Designing a minibinder for ribosome hibernation promoting factor

The target was ribosome hibernation promoting factor from Thermotogota.

Target sequence: MQYKFMTRGFESTDAIRNYIDRRFEKIDRVLTDNDVVSAEVRAEKDAENYKVKAKINLRGNIIVVQEKNPDLYAAIDGLADSLEKKIKKEKATLRDRHRKTASKNTELREETSSEEDQIADVKRVSLSVMSPEEALLQMKVLDRQFFVFRNSETNEINIVYKKKDGTCAVIEFIG

Starting binder: SMTMYDFMEENAESPEEADEVWDAIFDFYLGLENDPEEAAETIKERLEDYPEFMAGFLLHLSGENLLLMLEVLQ

In silico complex, binder last:
Amino acid sequence: MQYKFMTRGFESTDAIRNYIDRRFEKIDRVLTDNDVVSAEVRAEKDAENYKVKAKINLRGNIIVVQEKNPDLYAAIDGLADSLEKKIKKEKATLRDRHRKTASKNTELREETSSEEDQIADVKRVSLSVMSPEEALLQMKVLDRQFFVFRNSETNEINIVYKKKDGTCAVIEFIG
Amino acid sequence: SMTMYDFMEENAESPEEADEVWDAIFDFYLGLENDPEEAAETIKERLEDYPEFMAGFLLHLSGENLLLMLEVLQ
Repeated sequence: MQYKFMTRGFESTDAIRNYIDRRFEKIDRVLTDNDVVSAEVRAEKDAENYKVKAKINLRGNIIVVQEKNPDLYAAIDGLADSLEKKIKKEKATLRDRHRKTASKNTELREETSSEEDQIADVKRVSLSVMSPEEALLQMKVLDRQFFVFRNSETNEINIVYKKKDGTCAVIEFIG
Repeated sequence: SMTMYDFMEENAESPEEADEVWDAIFDFYLGLENDPEEAAETIKERLEDYPEFMAGFLLHLSGENLLLMLEVLQ
């Protein structure tokens, strides 16, 4: 598994990176080639302890783990173990969702042909439709630092926000 | 498409700023395991002063997490 590694409060070394690589080999065995979109590992020395964190993006499912130990290598061992367990659990949950569809077909025995690639669920969020100027007013009335809305002129999602210098700006999502 | 990590590296004014945002996002995902609504309110407050990073965070959310954040931000 490829990952970005950062340290804070102590020096990163090849020895540390090589240790992480070796401990992460068991995690590679539970991953498929294109499961990982991104991976980040951070290690920080905080007073008497090392804190190690990992954030893994598995095709939009974010897994986070952390461990804390006075011994950096013991913290890395715990991190790798915790990460392996969460990845296995996440993959089992995804497999169970597919199995639930198949199991319900067994129990229900309906019927109309199963739609194996259908959209299973739709989640809806209502965004207020308004102009950027109206959104700016709403942001100020609600005493917020930003406000998410649907732009009435473009039908696209925009964010108005306050900049640090007190002026306001709009983020447009183009595409 | 740019990852959230790449977005933070390009747009942070300092390493300390990038670290603060990374920690906020990490804690959001950790907090989802216990109390999703509290996790959403917490990251809303922590990124209050970083609206560009809030926008980048929202762009990289998917599923129920995006719904959760949009409801809290409205």

All structures and binding effects described here came from computation, and none was measured.

Mutant 1. When introduced into the binder, glycine in place of Pro51 was predicted to impair binding severely. Pro51, in the fourth helix, had rested against target Tyr161, and the mutant could not be placed reliably on the target. Flexible glycine may have cost both that contact and local rigidity. The starting binder remained the working design.

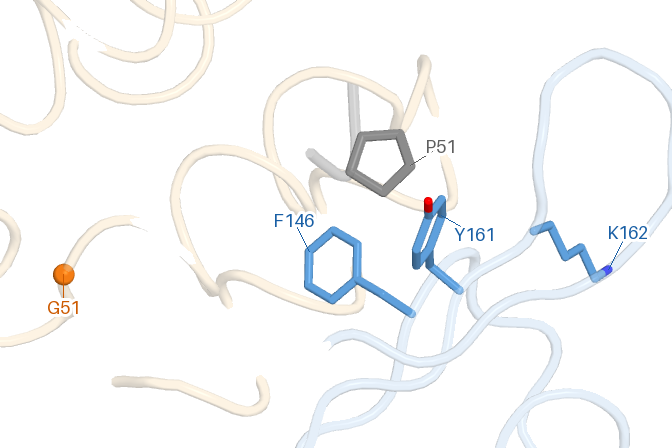
Glycine in place of Pro51, overlaid on the earlier pose near target Phe146, Tyr161 and Lys162, with the old side chain gray, the new orange and target residues blue. Only one of the repeated predictions is pictured each time, with dashes for its possible hydrogen bonds; some don't hold up in repeat predictions, and the text doesn't count them.

Mutant 2. With asparagine in place of Tyr29, the prediction left the working design as the better binder. This second-helix position still touched target Ile62 and Val64, but a small polar amide probably covered them less well than an aromatic ring. Binder Glu13 also lost its salt bridge to target Lys164.

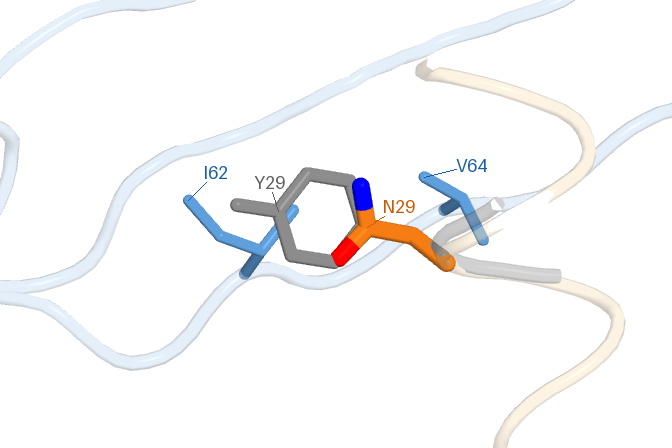
Asparagine in place of Tyr29, beside target Ile62 and Val64.

Mutant 3. Asparagine in place of both Glu33 and Ala55 reduced predicted binding. The binder lost Glu33's salt bridge to target Lys86 and Ala55's contact with target Ile171. It shifted, bringing its Leu58 against Ile171 but giving up its links to target Lys164. Neither substitution could be blamed alone, and neither was kept.

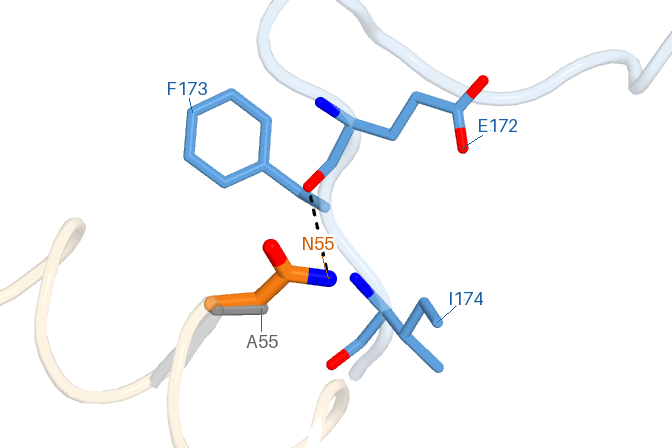
Asparagine in place of Ala55, with the old binder overlaid on the new pose, near target Glu172, Phe173 and Ile174.

Mutant 4. Glutamate in place of Pro15, together with proline in place of Gly63, seemed to leave predicted affinity higher. Neither position, in the second and fifth helices respectively, touched the target consistently before or after, so contacts did not explain the gain. Both substitutions entered the working design.

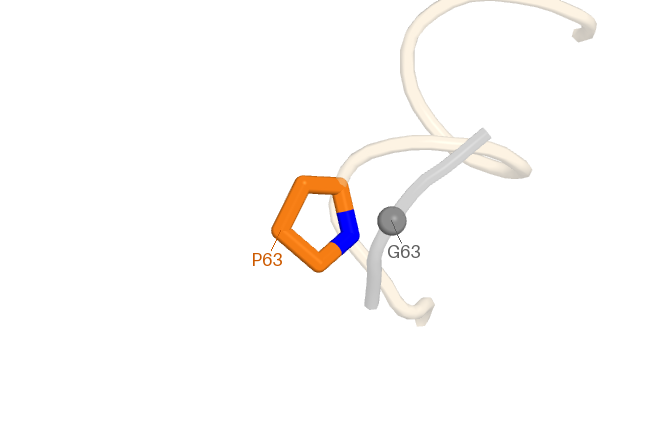
Proline in place of Gly63, with no target residue near enough to show.

Mutant 5. Once introduced, phenylalanine in place of Ala18 improved modelled binding. The alanine, in the second helix, had made no lasting contact, whereas the ring reached target Met6, as binder Tyr5 now did too. Covering this hydrophobic side chain was the likely benefit, and Phe18 was carried forward.

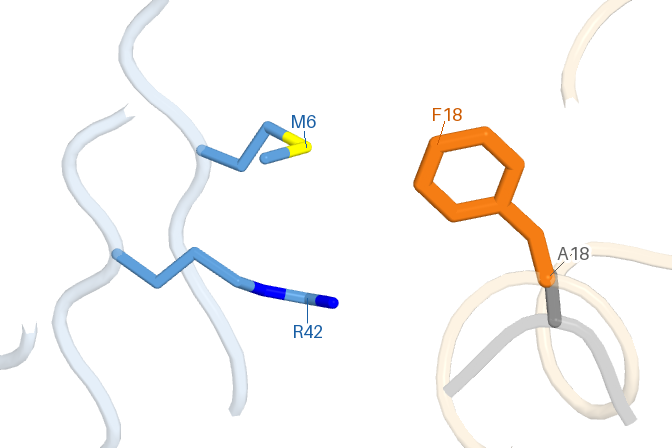
Phenylalanine in place of Ala18, near target Met6 and Arg42.

Mutant 6. With alanine in place of Leu30, the working design was roughly matched in predicted binding. Leucine had lain against target Val64, which alanine only grazed. The contact appeared dispensable, perhaps because binder Phe26 and Tyr29 also covered that valine. Leu30 stayed.

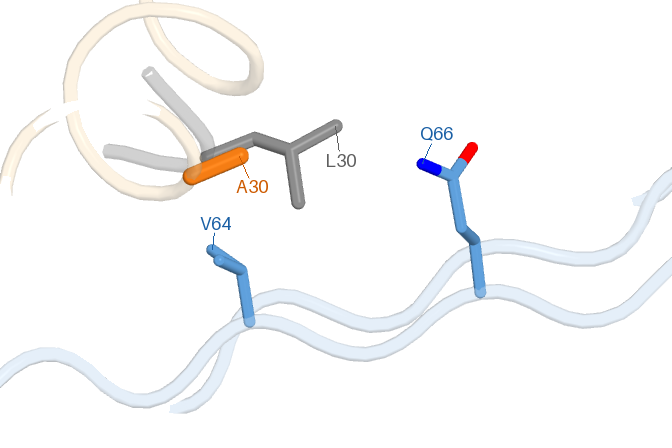
Alanine in place of Leu30, near target Val64 and Gln66.

Mutant 7. In this binder, asparagine in place of Ser62 boosted computed binding. Both versions of this loop residue merely brushed target Gly60. Elsewhere, binder Glu15 settled against target Arg8, while Asp19 and Trp22 each lost a contact, so no clear cause emerged. Asn62 joined the working design.

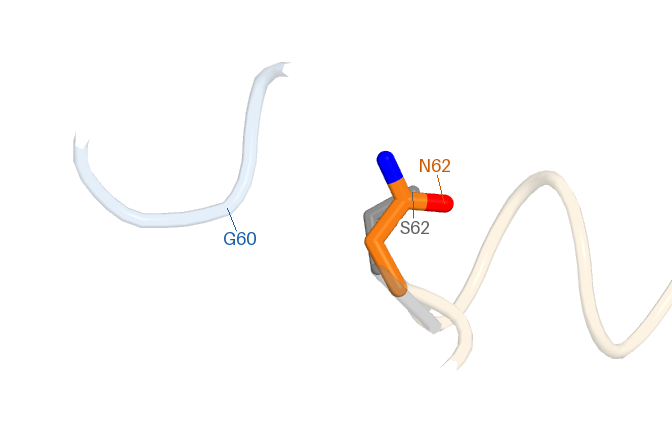
Asparagine in place of Ser62, beside target Gly60.

Mutant 8. Tyrosine in place of Leu58 appeared to leave predicted affinity much lower. Neither side chain made sustained contact with the target, yet the binder moved, and its Glu15 and Glu17 lost salt bridges to target Arg8 and Lys164. The bulkier ring may have disturbed the binder's own packing around the fourth helix. Leu58 was retained.

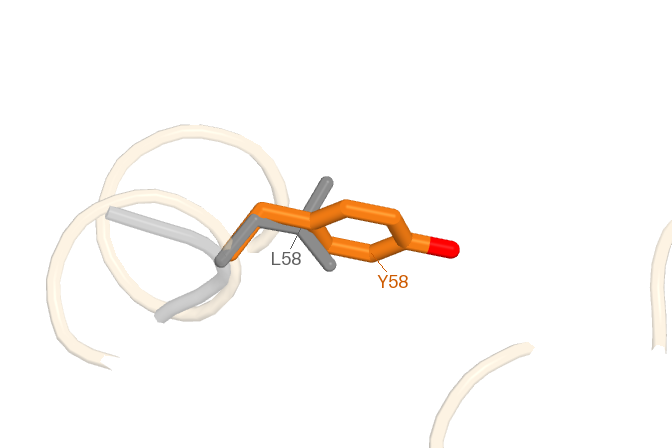
Tyrosine in place of Leu58, with the old binder overlaid on the new pose and no target residue near enough to show.

Mutant 9. When introduced, leucine in place of Ile25 was predicted to impair binding. Isoleucine, in the second helix, had leaned on target Lys55, but its isomer did not. Binder Tyr5, Phe18 and Trp22 also lost touch with target Met6. Shape evidently mattered as well as hydrophobicity, and the substitution was dropped.

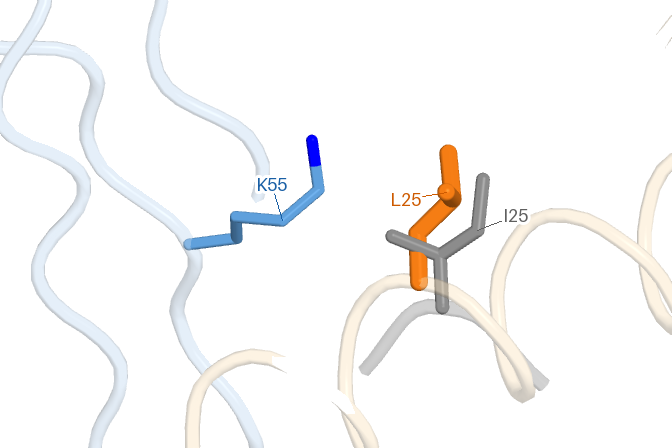
Leucine in place of Ile25, near target Lys55.

Mutant 10. With histidine in place of both Phe26 and Tyr29, the working design was expected to remain the better binder. His29 still met target Ile62 and Val64. His26 still met target Lys53 and Val64, but lost Val65 and hydrogen-bonded to Gln66 instead of packing against it. Smaller, more polar rings probably suited this largely hydrophobic patch less well, although their separate effects were unknown.

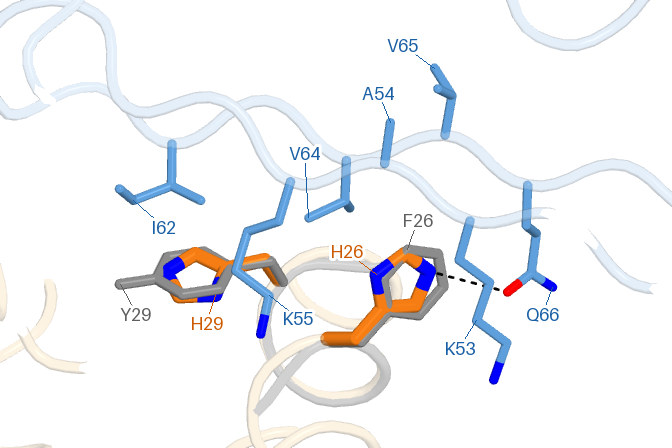
Histidine in place of Phe26 and Tyr29, with the old binder overlaid on the new pose, near target Lys53, Ile62, Val64, Val65 and Gln66.

Mutant 11. In this binder, threonine in place of Ile25 reduced modelled binding. A hydrogen bond to target Lys55 replaced the packing contact, and binder Glu15 lost its hold on target Arg8. Together with the leucine mutant, this suggested that the position needed a close nonpolar fit against the lysine's hydrocarbon stem. Ile25 stayed.

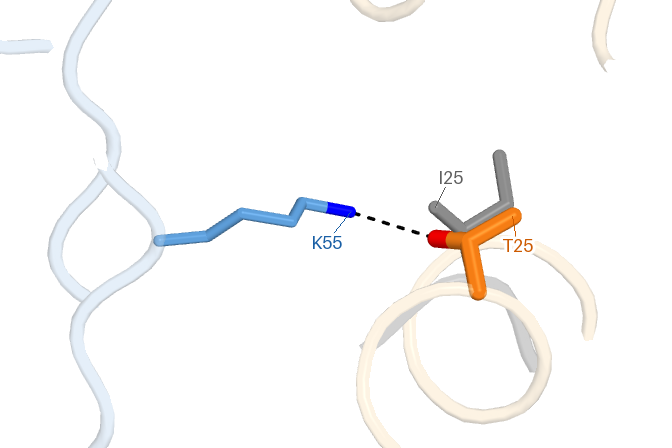
Threonine in place of Ile25, beside target Lys55.

Mutant 12. Aspartate in place of Tyr5 seemed to leave predicted affinity lower. The first-helix tyrosine had spanned target Lys4, Met6 and Glu40. In a shifted pose, aspartate instead formed a hydrogen bond to target Ser38 and a salt bridge to Lys55, while binder Phe18 left Met6 and Glu15 left Arg8. The new polar bonds apparently could not make up for these losses, and Tyr5 was kept.

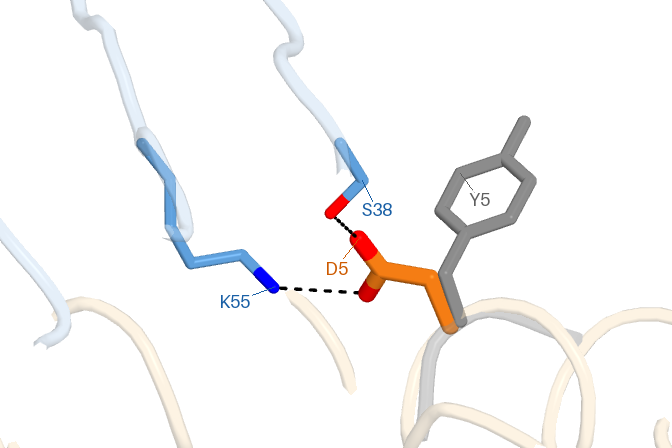
Aspartate in place of Tyr5, with the old binder overlaid on the new pose, near target Ser38 and Lys55.

Mutant 13. On introduction, tyrosine in place of Trp22 impaired computed binding. This second-helix position kept its hydrogen bond to target Glu40 and its contacts with Met6 and Arg42, but no longer reached Lys53 or Lys55. Binder Asp23 also came close to target Glu44, a like charge. Tryptophan's broader ring probably bridged the site better, and it stayed.

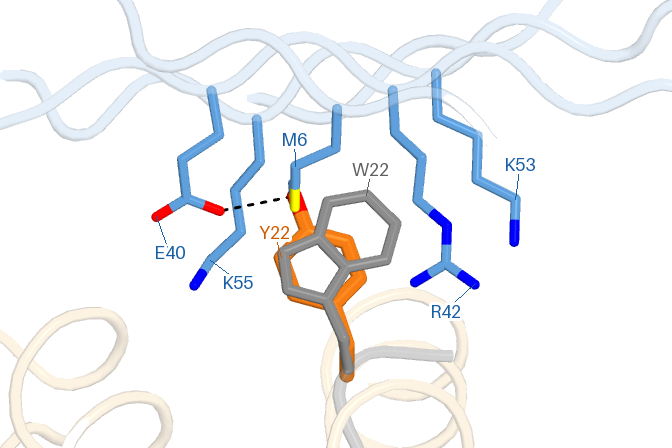
Tyrosine in place of Trp22, among target Met6, Glu40, Arg42, Lys53 and Lys55.

Mutant 14. With glutamine in place of Glu52, the working design was about equalled in predicted binding. The fourth-helix glutamate had touched target Tyr161, whereas glutamine found no regular partner. Neither the charge nor the contact seemed to count for much, and the working design was unchanged.

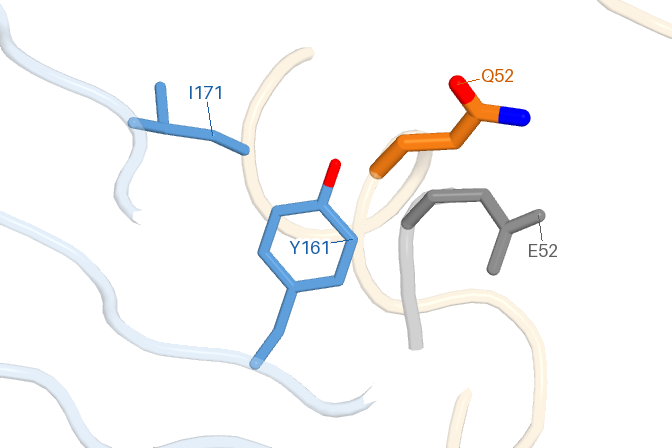
Glutamine in place of Glu52, near target Tyr161 and Ile171.

Mutant 15. In this binder, glutamine in place of Tyr5 reduced predicted binding. Of tyrosine's three target partners, only Glu40 remained. Binder Glu9 gained a salt bridge to target Lys4, but Trp22 left Met6 and Glu15 left Arg8. Since neutral glutamine also fell short, aspartate's earlier result probably reflected the missing ring rather than charge alone.

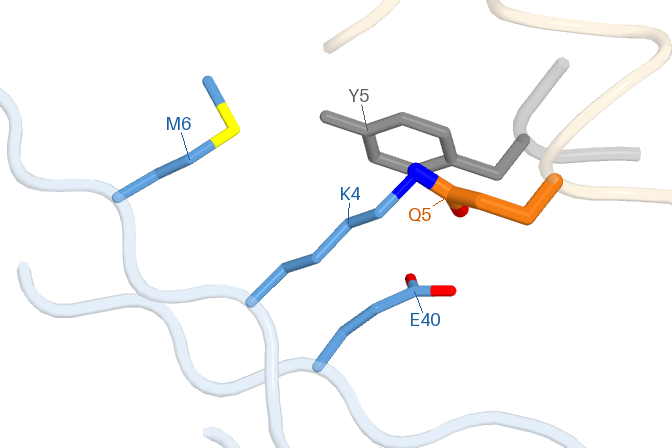
Glutamine in place of Tyr5, near target Lys4, Met6 and Glu40.

The best design overall was mutant 7, carrying Glu15, Phe18, Asn62 and Pro63. It was predicted to bind far better than the starting binder, with a confidently modelled interface.

Final binder: SMTMYDFMEENAESEEEFDEVWDAIFDFYLGLENDPEEAAETIKERLEDYPEFMAGFLLHLNPENLLLMLEVLQ

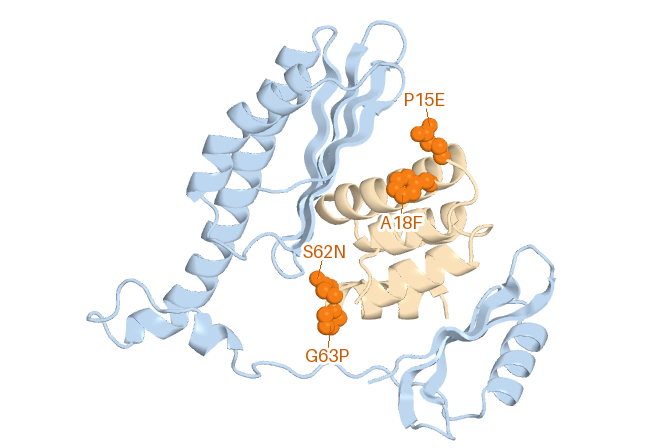
The final complex, with the target pale blue, the binder pale orange and the side chains that differ from the start as orange spheres.

Overall, the predictions favored aromatic side chains lying across the target's strands: binder Tyr5, Phe18 and Trp22 around target Met6, and binder Phe26 and Tyr29 over the patch around target Val64. Position 25 did best with isoleucine against target Lys55. Acidic binder residues bordered this core, with Glu15, Asp19 and Asp23 meeting target Arg8, Arg42 and Lys53, Glu17 meeting Lys164, and Glu33 meeting Lys86, although none of these bridges was tested alone.

On a second, hydrophobic surface, the predictions favored binder Pro51 against target Tyr161. Nearby, the binder's nonpolar Met54, Ala55, Leu59, Leu67, Leu70 and Leu73 covered target Val125, Phe146, Val148, Ile171 and Phe173, with their individual contributions untested. Binder positions 30 and 52 tolerated the changes tried, while Asn62 and the Glu15 and Pro63 pair helped for unclear reasons. The predictions argued against shrinking the aromatic rings, trading close packing for polar bonds, and above all placing glycine at position 51 or tyrosine at position 58.